Sequence variants of a minibinder against a bacterial stress-response A/B barrel protein

The surface covered by this binder was mostly a helical stretch of its target, a bacterial stress-response A/B barrel domain-containing protein. Valines and a proline lay there among acidic side chains and lysines, next to a group of aromatic and aliphatic residues where the helices met the strands. The binder was a helical miniprotein of 90 residues. Every structure and every verdict on binding below was computed rather than measured.

Target sequence: MFSHVVIFWTDPTNPKSADLLIEGAKKYLVPIPGVKMFHIGKMVGSHRPVVDQTYQVALNLVFENKQQQDDYQVHPLHVEFVEKVFKPNCKKVVVYDFA

Starting binder sequence: SLSDEELDREVEAVIREARRLRERLGRRKAAALIVMYELMRRRRDRAAAAGIFDFWKRARALLEEGRNEEARRAFKRFALAWLDSTAGRV

Co-folded model of the target and the binder:
Amino acid sequence: MFSHVVIFWTDPTNPKSADLLIEGAKKYLVPIPGVKMFHIGKMVGSHRPVVDQTYQVALNLVFENKQQQDDYQVHPLHVEFVEKVFKPNCKKVVVYDFA
Amino acid sequence: SLSDEELDREVEAVIREARRLRERLGRRKAAALIVMYELMRRRRDRAAAAGIFDFWKRARALLEEGRNEEARRAFKRFALAWLDSTAGRV
């Protein structure tokens, strides 16, 4: 399996940006084939020092393999997500890929 | 330096060609190319549209010669580079 975790810092000047990101991710990314698990949600606060709380939204995807993840990246719906949802609503992103 | 009419004409020609060659390029790849181009046209982003057109000229030439796998690899490289330029591999 191939795990694709994306941490988003949303645009602080737009208080709707986190909700728009989540809504758009569900609209454009859920229909893409090859995704074994899809979860997106807002940061959950914690008092533990090890818990990073600087971001707003996390996306957690699992694919069968790296090829399925590559196909996801260049899928036309993913292109729409990047251009219509991600770029307008996010200021920073970090990706953690593992298998 | 393209007028709006020239940009629209160019985009429509590339879309027709991508649809005609979609089985050789790959149906999803052709659809992604069309989406990229239509978005850049709608925004009147001539520089981005020119970059897509330059890629398409090379890819179309490969497809017309029957070198389909080379064109598919070229598309993957182009699309990933395009995503990387905007931190878009999300």
């Amino acid at each position: 399996m191939f795990s694709h975790v994306v941490i988003f810092w949303t645009d602080p000047t737009n208080p709707k940006s986190a909700d728009l990101l989540i809504e758009g991710a569900k609209k454009y990314l859920v229909p893409i084939p090859g995704v074994k698990m899809f979860h997106i949600g807002k940061m959950v606060g914690s008092h533990r020092p090890v818990v990073d709380q600087t971001y707003q939204v996390a996306l957690n995807l699992v694919f069968e393999n790296k090829q399925q993840q590559d196909d996801y990246q260049v899928h036309p719906l993913h292109v729409e997500f990047v251009e219509k949802v991600f770029k307008p609503n996010c200021k920073k992103v970090v990706v953690y890929d593992f298998a | 330096s393209l007028s709006d009419e020239e940009l629209d004409r160019e985009v429509e020609a590339v879309i027709r060609e991508a649809r005609r060659l979609r089985e050789r390029l790959g149906r999803r790849k052709a659809a992604a190319l069309i989406v990229m181009y239509e978005l850049m046209r709608r925004r009147r982003d001539r520089a981005a549209a020119a970059g897509i057109f330059d890629f398409w000229k090379r890819a179309r030439a490969l497809l017309e010669e029957g070198r389909n796998e080379e064109a598919r690899r070229a598309f993957k490289r182009f699309a990933l580079a395009w995503l990387d330029s905007t931190a878009g591999r999300v």

In the starting model, the binder's second helix ran along target Pro76, Val79, Glu80, Glu83 and Lys84. Its fourth helix reached from target Asp70, Gln73 and Val74 to Lys87, and its C-terminal loop extended toward the strands. Each round mutated the working design, meaning the best-ranked sequence up to that point, and was compared with it.

In round 1, phenylalanine 75 to leucine, introduced into the binder's fourth helix, gave a predicted affinity that was severely compromised. Phe75 had only grazed target Val74, yet the leucine variant could not be placed reliably on the target. So slight a contact did not explain the loss. One possibility is that the ring supported the binder's own fold. Phe75 stayed.

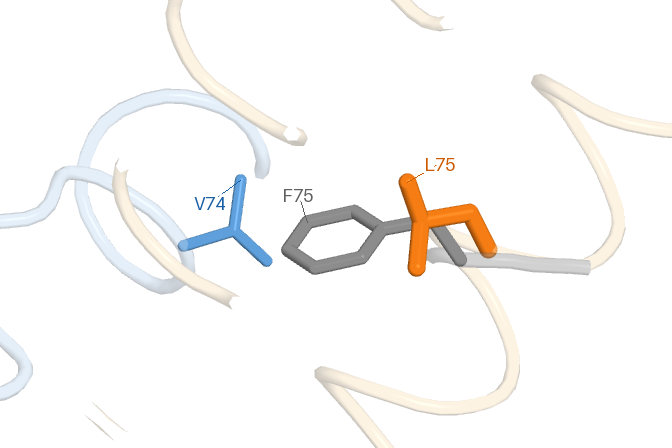
Binder phenylalanine 75 to leucine, with the old side chain in gray, the new one in orange and target Val74 in blue. Dashes in these pictures mark polar contacts in a single prediction; the description keeps to bonds found in a majority of the models.

Round 2 engineered glycine 88 to alanine into the binder's terminal loop, and the target was predicted to find it an essentially unchanged partner. Gly88 had lain at the edge of contact with target Gln73, His78, Val82 and Phe86. The added methyl group rested against Val82 and Phe86, a reasonable nonpolar match that brought no clear benefit, so glycine was retained.

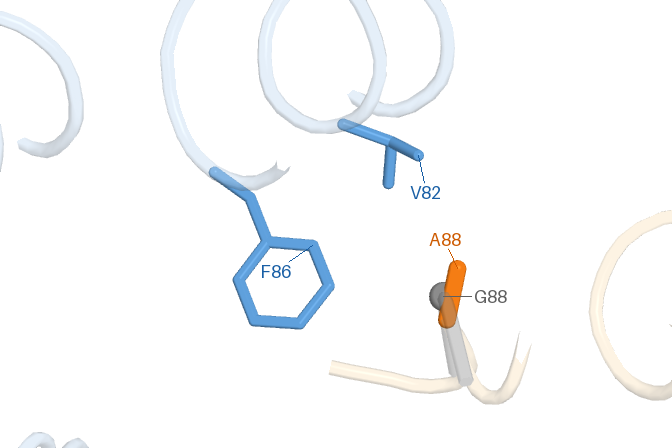
Binder glycine 88 to alanine, beside target Val82 and Phe86.

Next to the working design, the alanine 31 to glutamate variant of round 3 was predicted to bind about equally well. Both side chains leaned on target Pro76 from the second helix. The position probably had enough access to solvent for a carboxylate to stay hydrated while the base of the side chain met the proline. The mutation was not carried forward.

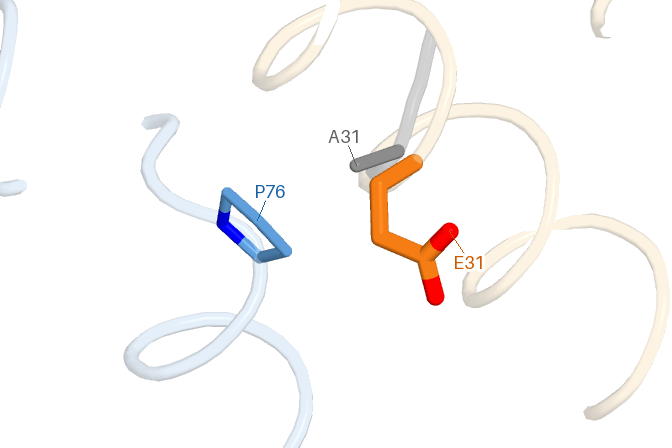
Binder alanine 31 to glutamate, beside target Pro76.

Round 4 produced a binder carrying lysine 29 to tyrosine, which outperformed the working design in predicted binding. Lys29, in the second helix, had made no lasting contact with the target, whereas the tyrosine lay against target Val74. An aromatic ring suits a nonpolar patch, although removing the lysine could have mattered as much as adding the ring. Elsewhere, binder Arg89 came near the similarly charged target Lys66. Tyr29 became part of the working design.

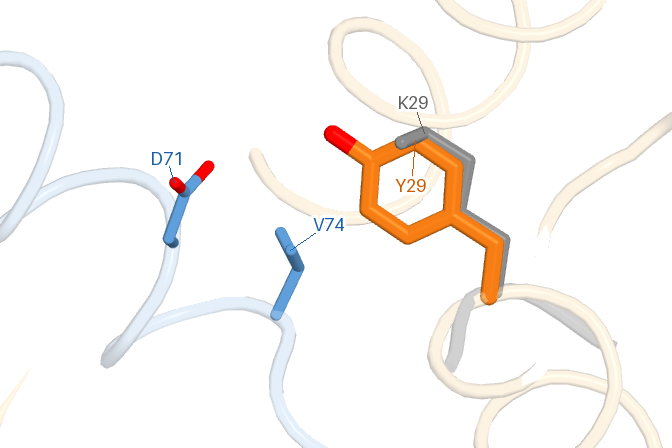
Binder lysine 29 to tyrosine, with target Asp71 and Val74.

In round 5, glycine 88 to arginine greatly weakened predicted binding. Where glycine had sat lightly against target Gln73, His78, Val82 and Phe86, arginine left no trustworthy bound arrangement to inspect. Since alanine had been tolerated, the likely reading was that this spot had room for a methyl group but not for a long, charged side chain. The mutation was dropped.

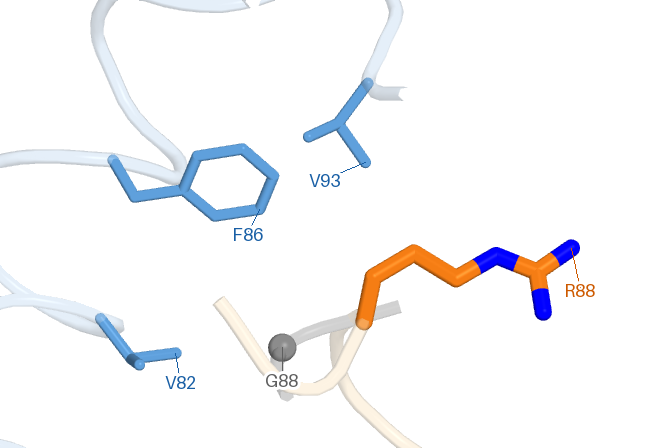
Binder glycine 88 to arginine, with target Val82, Phe86 and Val93.

Incorporating arginine 89 to glutamine and valine 90 to arginine in round 6 sharply reduced computed affinity. Binder Arg89 had rested on target Gln73. Val90, the binder's C-terminal residue, had nestled among target Val6, Phe8, Phe81, Phe86 and Val93, with backbone hydrogen bonds to His4 and Tyr72. The double mutant had no dependable binding mode. Forcing a charge into that hydrophobic cluster was the more plausible cause, but the two mutations were not tested separately. Neither was kept.

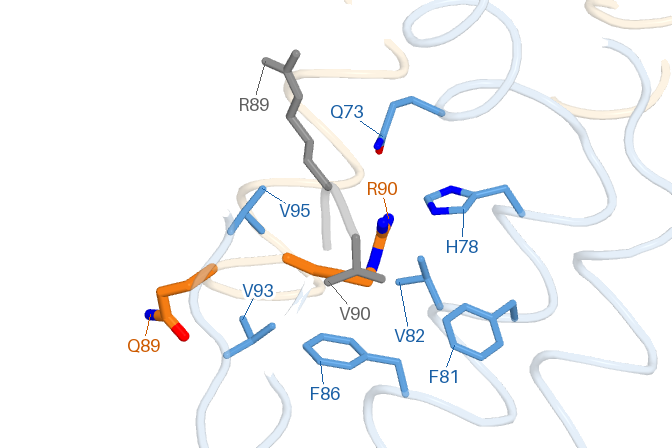
Binder arginine 89 to glutamine and valine 90 to arginine, laid onto the earlier design's pose, with target residues including Gln73, Phe81, Phe86 and Val93.

Introduced together in round 7, alanine 32 to tryptophan and arginine 89 to tyrosine gave a predicted affinity that was roughly conserved. In the second helix, binder position 32 traded target Pro76 for Val74 and Val79. Tyr89 kept the contact with target Gln73, shed the like-charge pairing with Lys66, reached His4, Val95 and Asp97, and hydrogen bonded to Gln69 and Asp97. Binder Arg28 also gained a salt bridge to target Asp71, but binder Leu80 and Trp82 lost touch with target Gln73 and Val79, respectively. Gains and losses may have cancelled, and the working design stood.

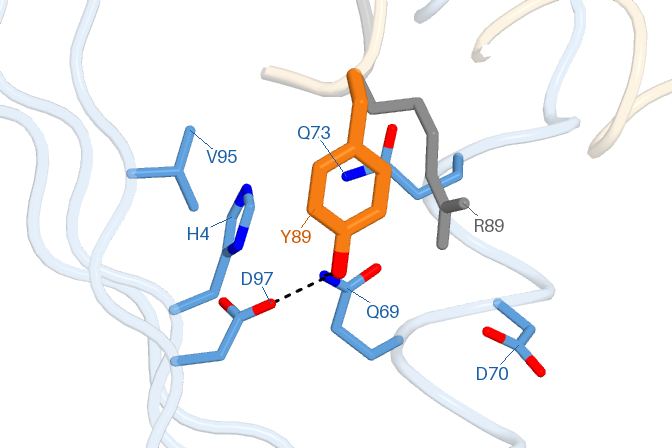
Binder arginine 89 to tyrosine, with target residues including His4, Gln69, Gln73, Val95 and Asp97.

When arginine 28 to asparagine was engineered into the second helix in round 8, the target was expected to find the binder neither tighter nor looser. Arg28 had lain across target His75 and Pro76, while the shorter asparagine reached only Pro76. The His75 contact therefore seemed to be worth little. The working design was left as it was.

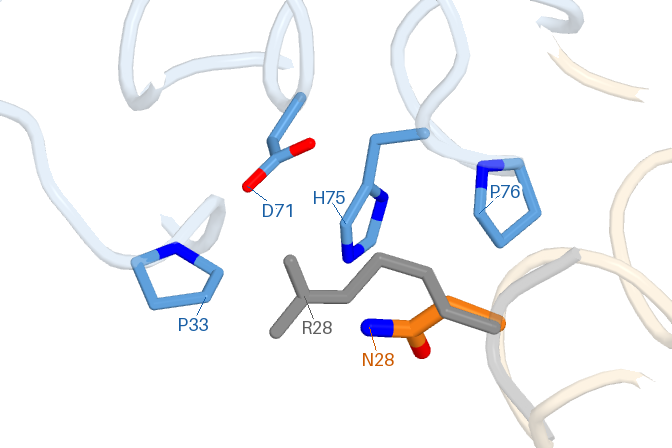
Binder arginine 28 to asparagine, with target Pro33, Asp71, His75 and Pro76.

Compared with the working design, round 9's tyrosine 29 to alanine variant bound about equally well in the model. Alanine gave up the contact with target Val74, and binder Arg89 was no longer close to target Lys66. This suggested that the gain in round 4 had owed more to losing lysine than to the tyrosine ring. With no advantage for alanine, Tyr29 remained.

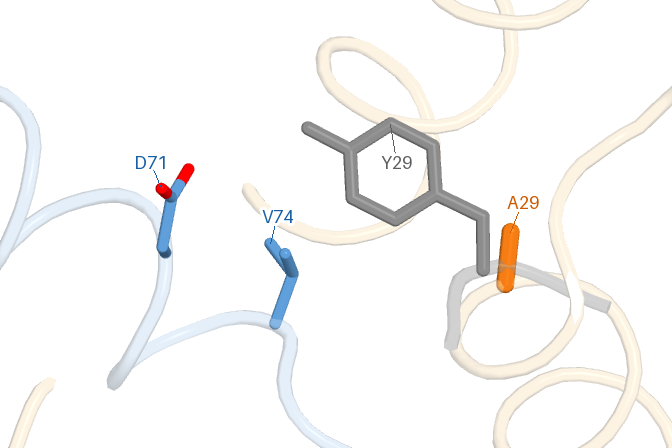
Binder tyrosine 29 to alanine, with target Asp71 and Val74.

The binder of round 10 carried alanine 32 to glycine and leucine 39 to phenylalanine, both in the second helix, and roughly matched the working design in predicted binding. Gly32 only skimmed target Val74 and Pro76, where alanine had sat against the proline. Phe39 spread over target Glu80, Glu83 and Lys84, where leucine had met only Glu83. Binder Tyr29 gained a hydrogen bond to target Asp71, while binder Val90 lost target Phe8 and moved a backbone hydrogen bond from Tyr72 to Gln73. Opposing effects could have been hidden in the pair, and neither mutation was adopted.

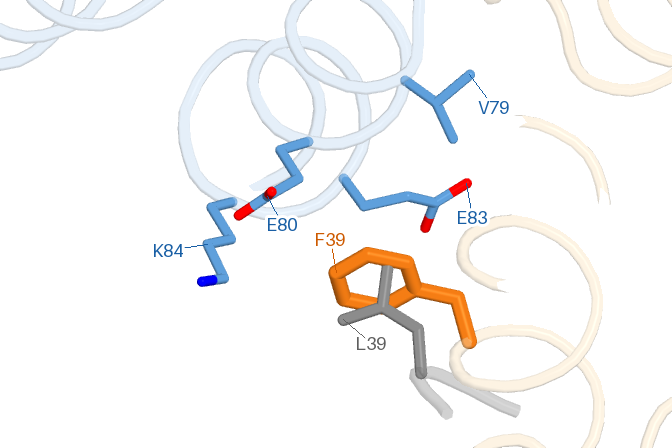
Binder leucine 39 to phenylalanine, with target Val79, Glu80, Glu83 and Lys84.

In round 11, leucine 39 to glycine greatly improved predicted binding. Leucine had pressed against target Glu83, which glycine hardly reached, and binder Trp82 also lost its contact with target Val79. The contacts alone did not account for so large a gain. Perhaps removing a greasy side chain from beside the carboxylate left Glu83 better hydrated, or freer to pair with binder Arg43. Gly39 joined Tyr29 in the working design.

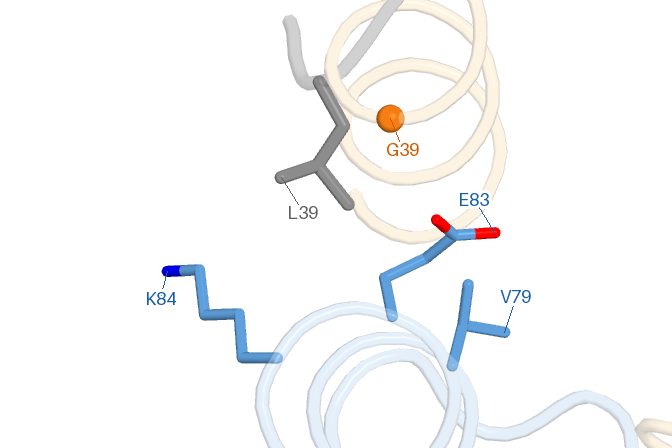
Binder leucine 39 to glycine, with target Val79, Glu83 and Lys84.

Incorporating alanine 32 to leucine in round 12 reduced modelled affinity. Leucine kept alanine's contact with target Pro76 and added Val74 and Val79. Meanwhile, target Val79 lost binder Met36 and regained binder Trp82, and binder Arg42 approached the like charge of target Lys84. These shifts may have outweighed the added packing. Bulk alone was a doubtful explanation, because tryptophan had been tolerated here, albeit with a second mutation and in an earlier background. Ala32 stayed.

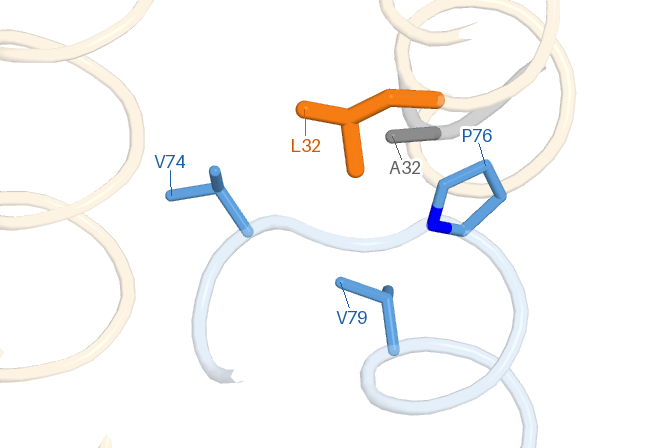
Binder alanine 32 to leucine, with target Val74, Pro76 and Val79.

Round 13 introduced arginine 28 to asparagine with alanine 87 to glycine, giving a predicted affinity that was improved. Asn28 again kept target Pro76 and let go of His75. In the terminal loop, Ala87 had brushed target Phe86 and Val93, and glycine brushed only Phe86. Binder Met36 parted from target Val79, and binder Val90 from target Val6 and Phe81, so the contacts offered no clear reason for the gain. The neutral result of round 8 hinted that Gly87 helped, perhaps by relaxing the loop, but it was never tested alone. Both mutations entered the working design.

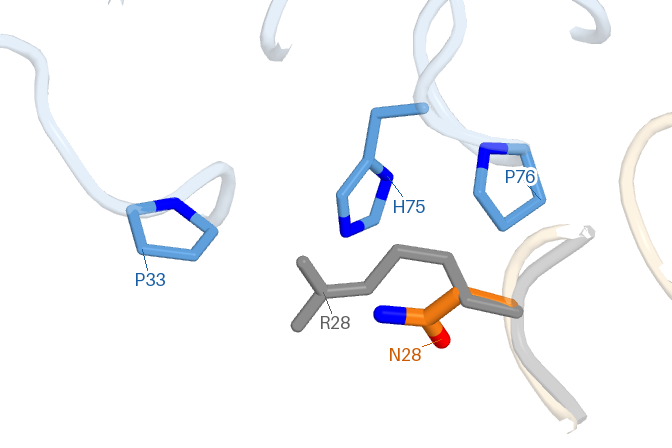
Binder arginine 28 to asparagine, with target Pro33, His75 and Pro76.

With tyrosine 29 to lysine engineered into the binder in round 14, the target was predicted to find it a far looser partner. The restored lysine lost target Val74 and found no stable contact of its own, although binder Met36 and Val90 recovered the contacts lost in the previous round. Alanine had earlier given up Val74 without penalty, so lysine itself appeared unwelcome here, though the ring may also have mattered more in this background. Tyr29 was retained.

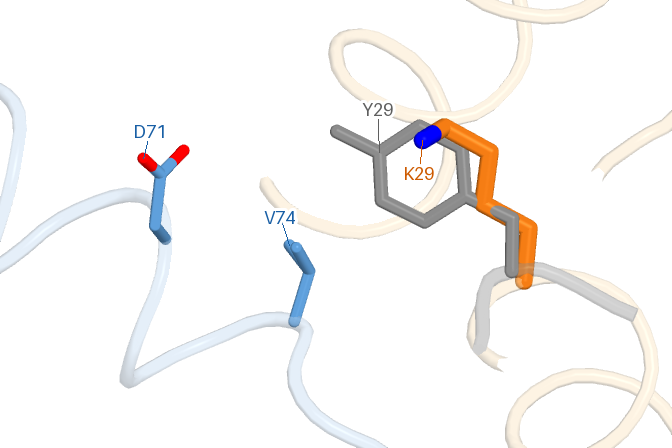
Binder tyrosine 29 to lysine, with target Asp71 and Val74.

Set beside the working design, the glycine 39 to arginine variant of round 15 was predicted to bind worse. Unlike glycine, arginine lay against target Glu83 and formed a salt bridge with it, but it also brought a positive charge near target Lys87. Repulsion, or the return of bulk where removing leucine had helped, probably cost more than the ion pair offered. Gly39 stayed.

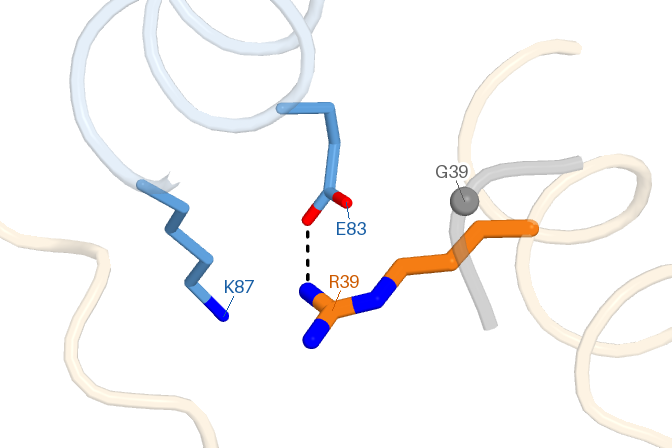
Binder glycine 39 to arginine, with target Glu83 and Lys87.

Round 16 gave a binder carrying arginine 43 to serine, which underperformed the working design in computed binding. Arg43, one helical turn beyond position 39, had formed a salt bridge with target Glu83 despite also lying near Lys87. Serine made no persistent contact, and binder Val90 regaining target Phe81 did not make up for it. Position 43 thus seemed the better place from which to pair with Glu83, and its arginine was kept.

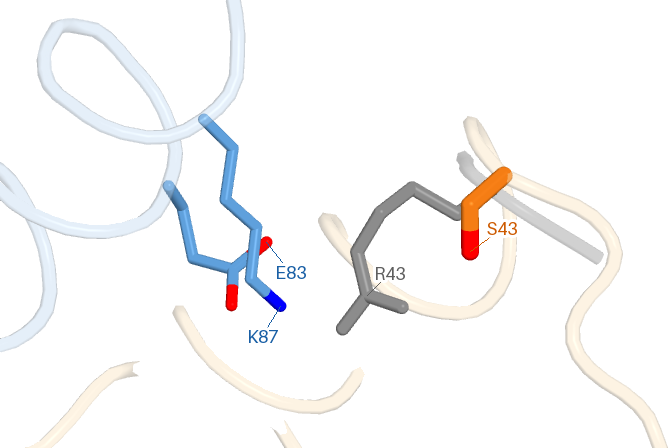
Binder arginine 43 to serine, with target Glu83 and Lys87.

In round 17, leucine 80 to glutamine severely weakened predicted binding. From the fourth helix, Leu80 had spanned target Asp70, Gln73 and Val74, while glutamine held only Val74. Binder Tyr29 also lost target Val74, and binder Lys76 lost both its contact with target Asp70 and its salt bridge to Asp71. New contacts farther along, at target Val79, Glu83 and Lys87, did not compensate. The nonpolar leucine appeared to seat this whole end of the interface in a way that a polar amide could not, and it remained in place.

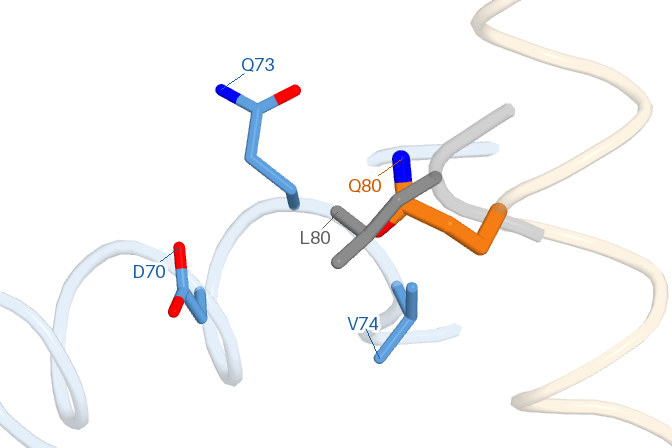
Binder leucine 80 to glutamine, with target Asp70, Gln73 and Val74.

Incorporating glycine 39 to alanine and valine 90 to serine in round 18 greatly reduced expected affinity. Ala39 made fuller contact with target Glu83 than glycine had. Ser90 abandoned valine's packing against target Phe86 and Val93 and its backbone hydrogen bonds to Gln73 and His78, instead touching Phe8 and bonding through the backbone to His4. Binder Arg89 also lost its salt bridge to target Asp70. Either crowding at Glu83 or the loss of a hydrophobic anchor could have been responsible, and neither mutation was kept.

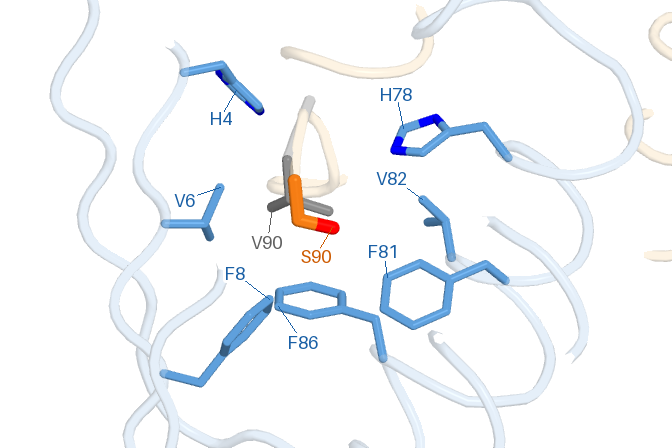
Binder valine 90 to serine, with target residues including His4, Phe8, His78 and Phe86.

The best design overall was the one from round 13, which ranked far above the start in predicted binding and had a confidently modelled interface. It carried arginine 28 to asparagine, lysine 29 to tyrosine, leucine 39 to glycine and alanine 87 to glycine.

Final binder sequence: SLSDEELDREVEAVIREARRLRERLGRNYAAALIVMYEGMRRRRDRAAAAGIFDFWKRARALLEEGRNEEARRAFKRFALAWLDSTGGRV

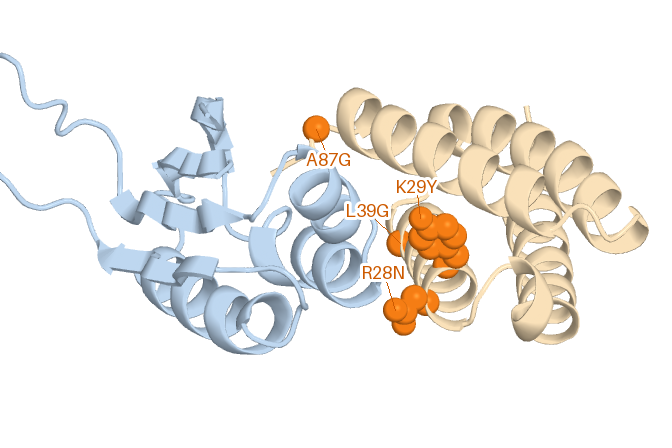
The whole final complex, with the target in pale blue, the binder in pale orange and the side chains that differ from the start as orange spheres.

Taken together, the predictions favored a binder that covered the target's Val74 region with nonpolar side chains and met its acidic residues with well-placed positive charges. Single mutations gave the clearest support to binder Leu80 over target Asp70, Gln73 and Val74, to binder Arg43 paired with target Glu83, and to binder Phe75, possibly as internal support. At binder position 29 they favored tyrosine or alanine over lysine, and at position 39 glycine over leucine or arginine. Alanine was sufficient at position 32, while positions 28 and 31 tolerated the polar replacements tried. Binder Val35, Lys76, Ala79, Leu83 and Thr86 also lined the final interface but were never varied.

In the binder's terminal loop, the predictions favored small residues at positions 87 and 88 and a hydrophobic valine at position 90 against target Phe86 and Val93, although the evidence for 87 and 90 came only from paired mutations. They argued against lysine at 29, arginine at 39 or 88, leucine at 32, 39 or 75, serine at 43, glutamine at 80 and probably any polar residue at 90. Extra contacts were a poor guide on this surface, since several variants added them without predicted benefit, and the largest predicted gain came from removing a side chain.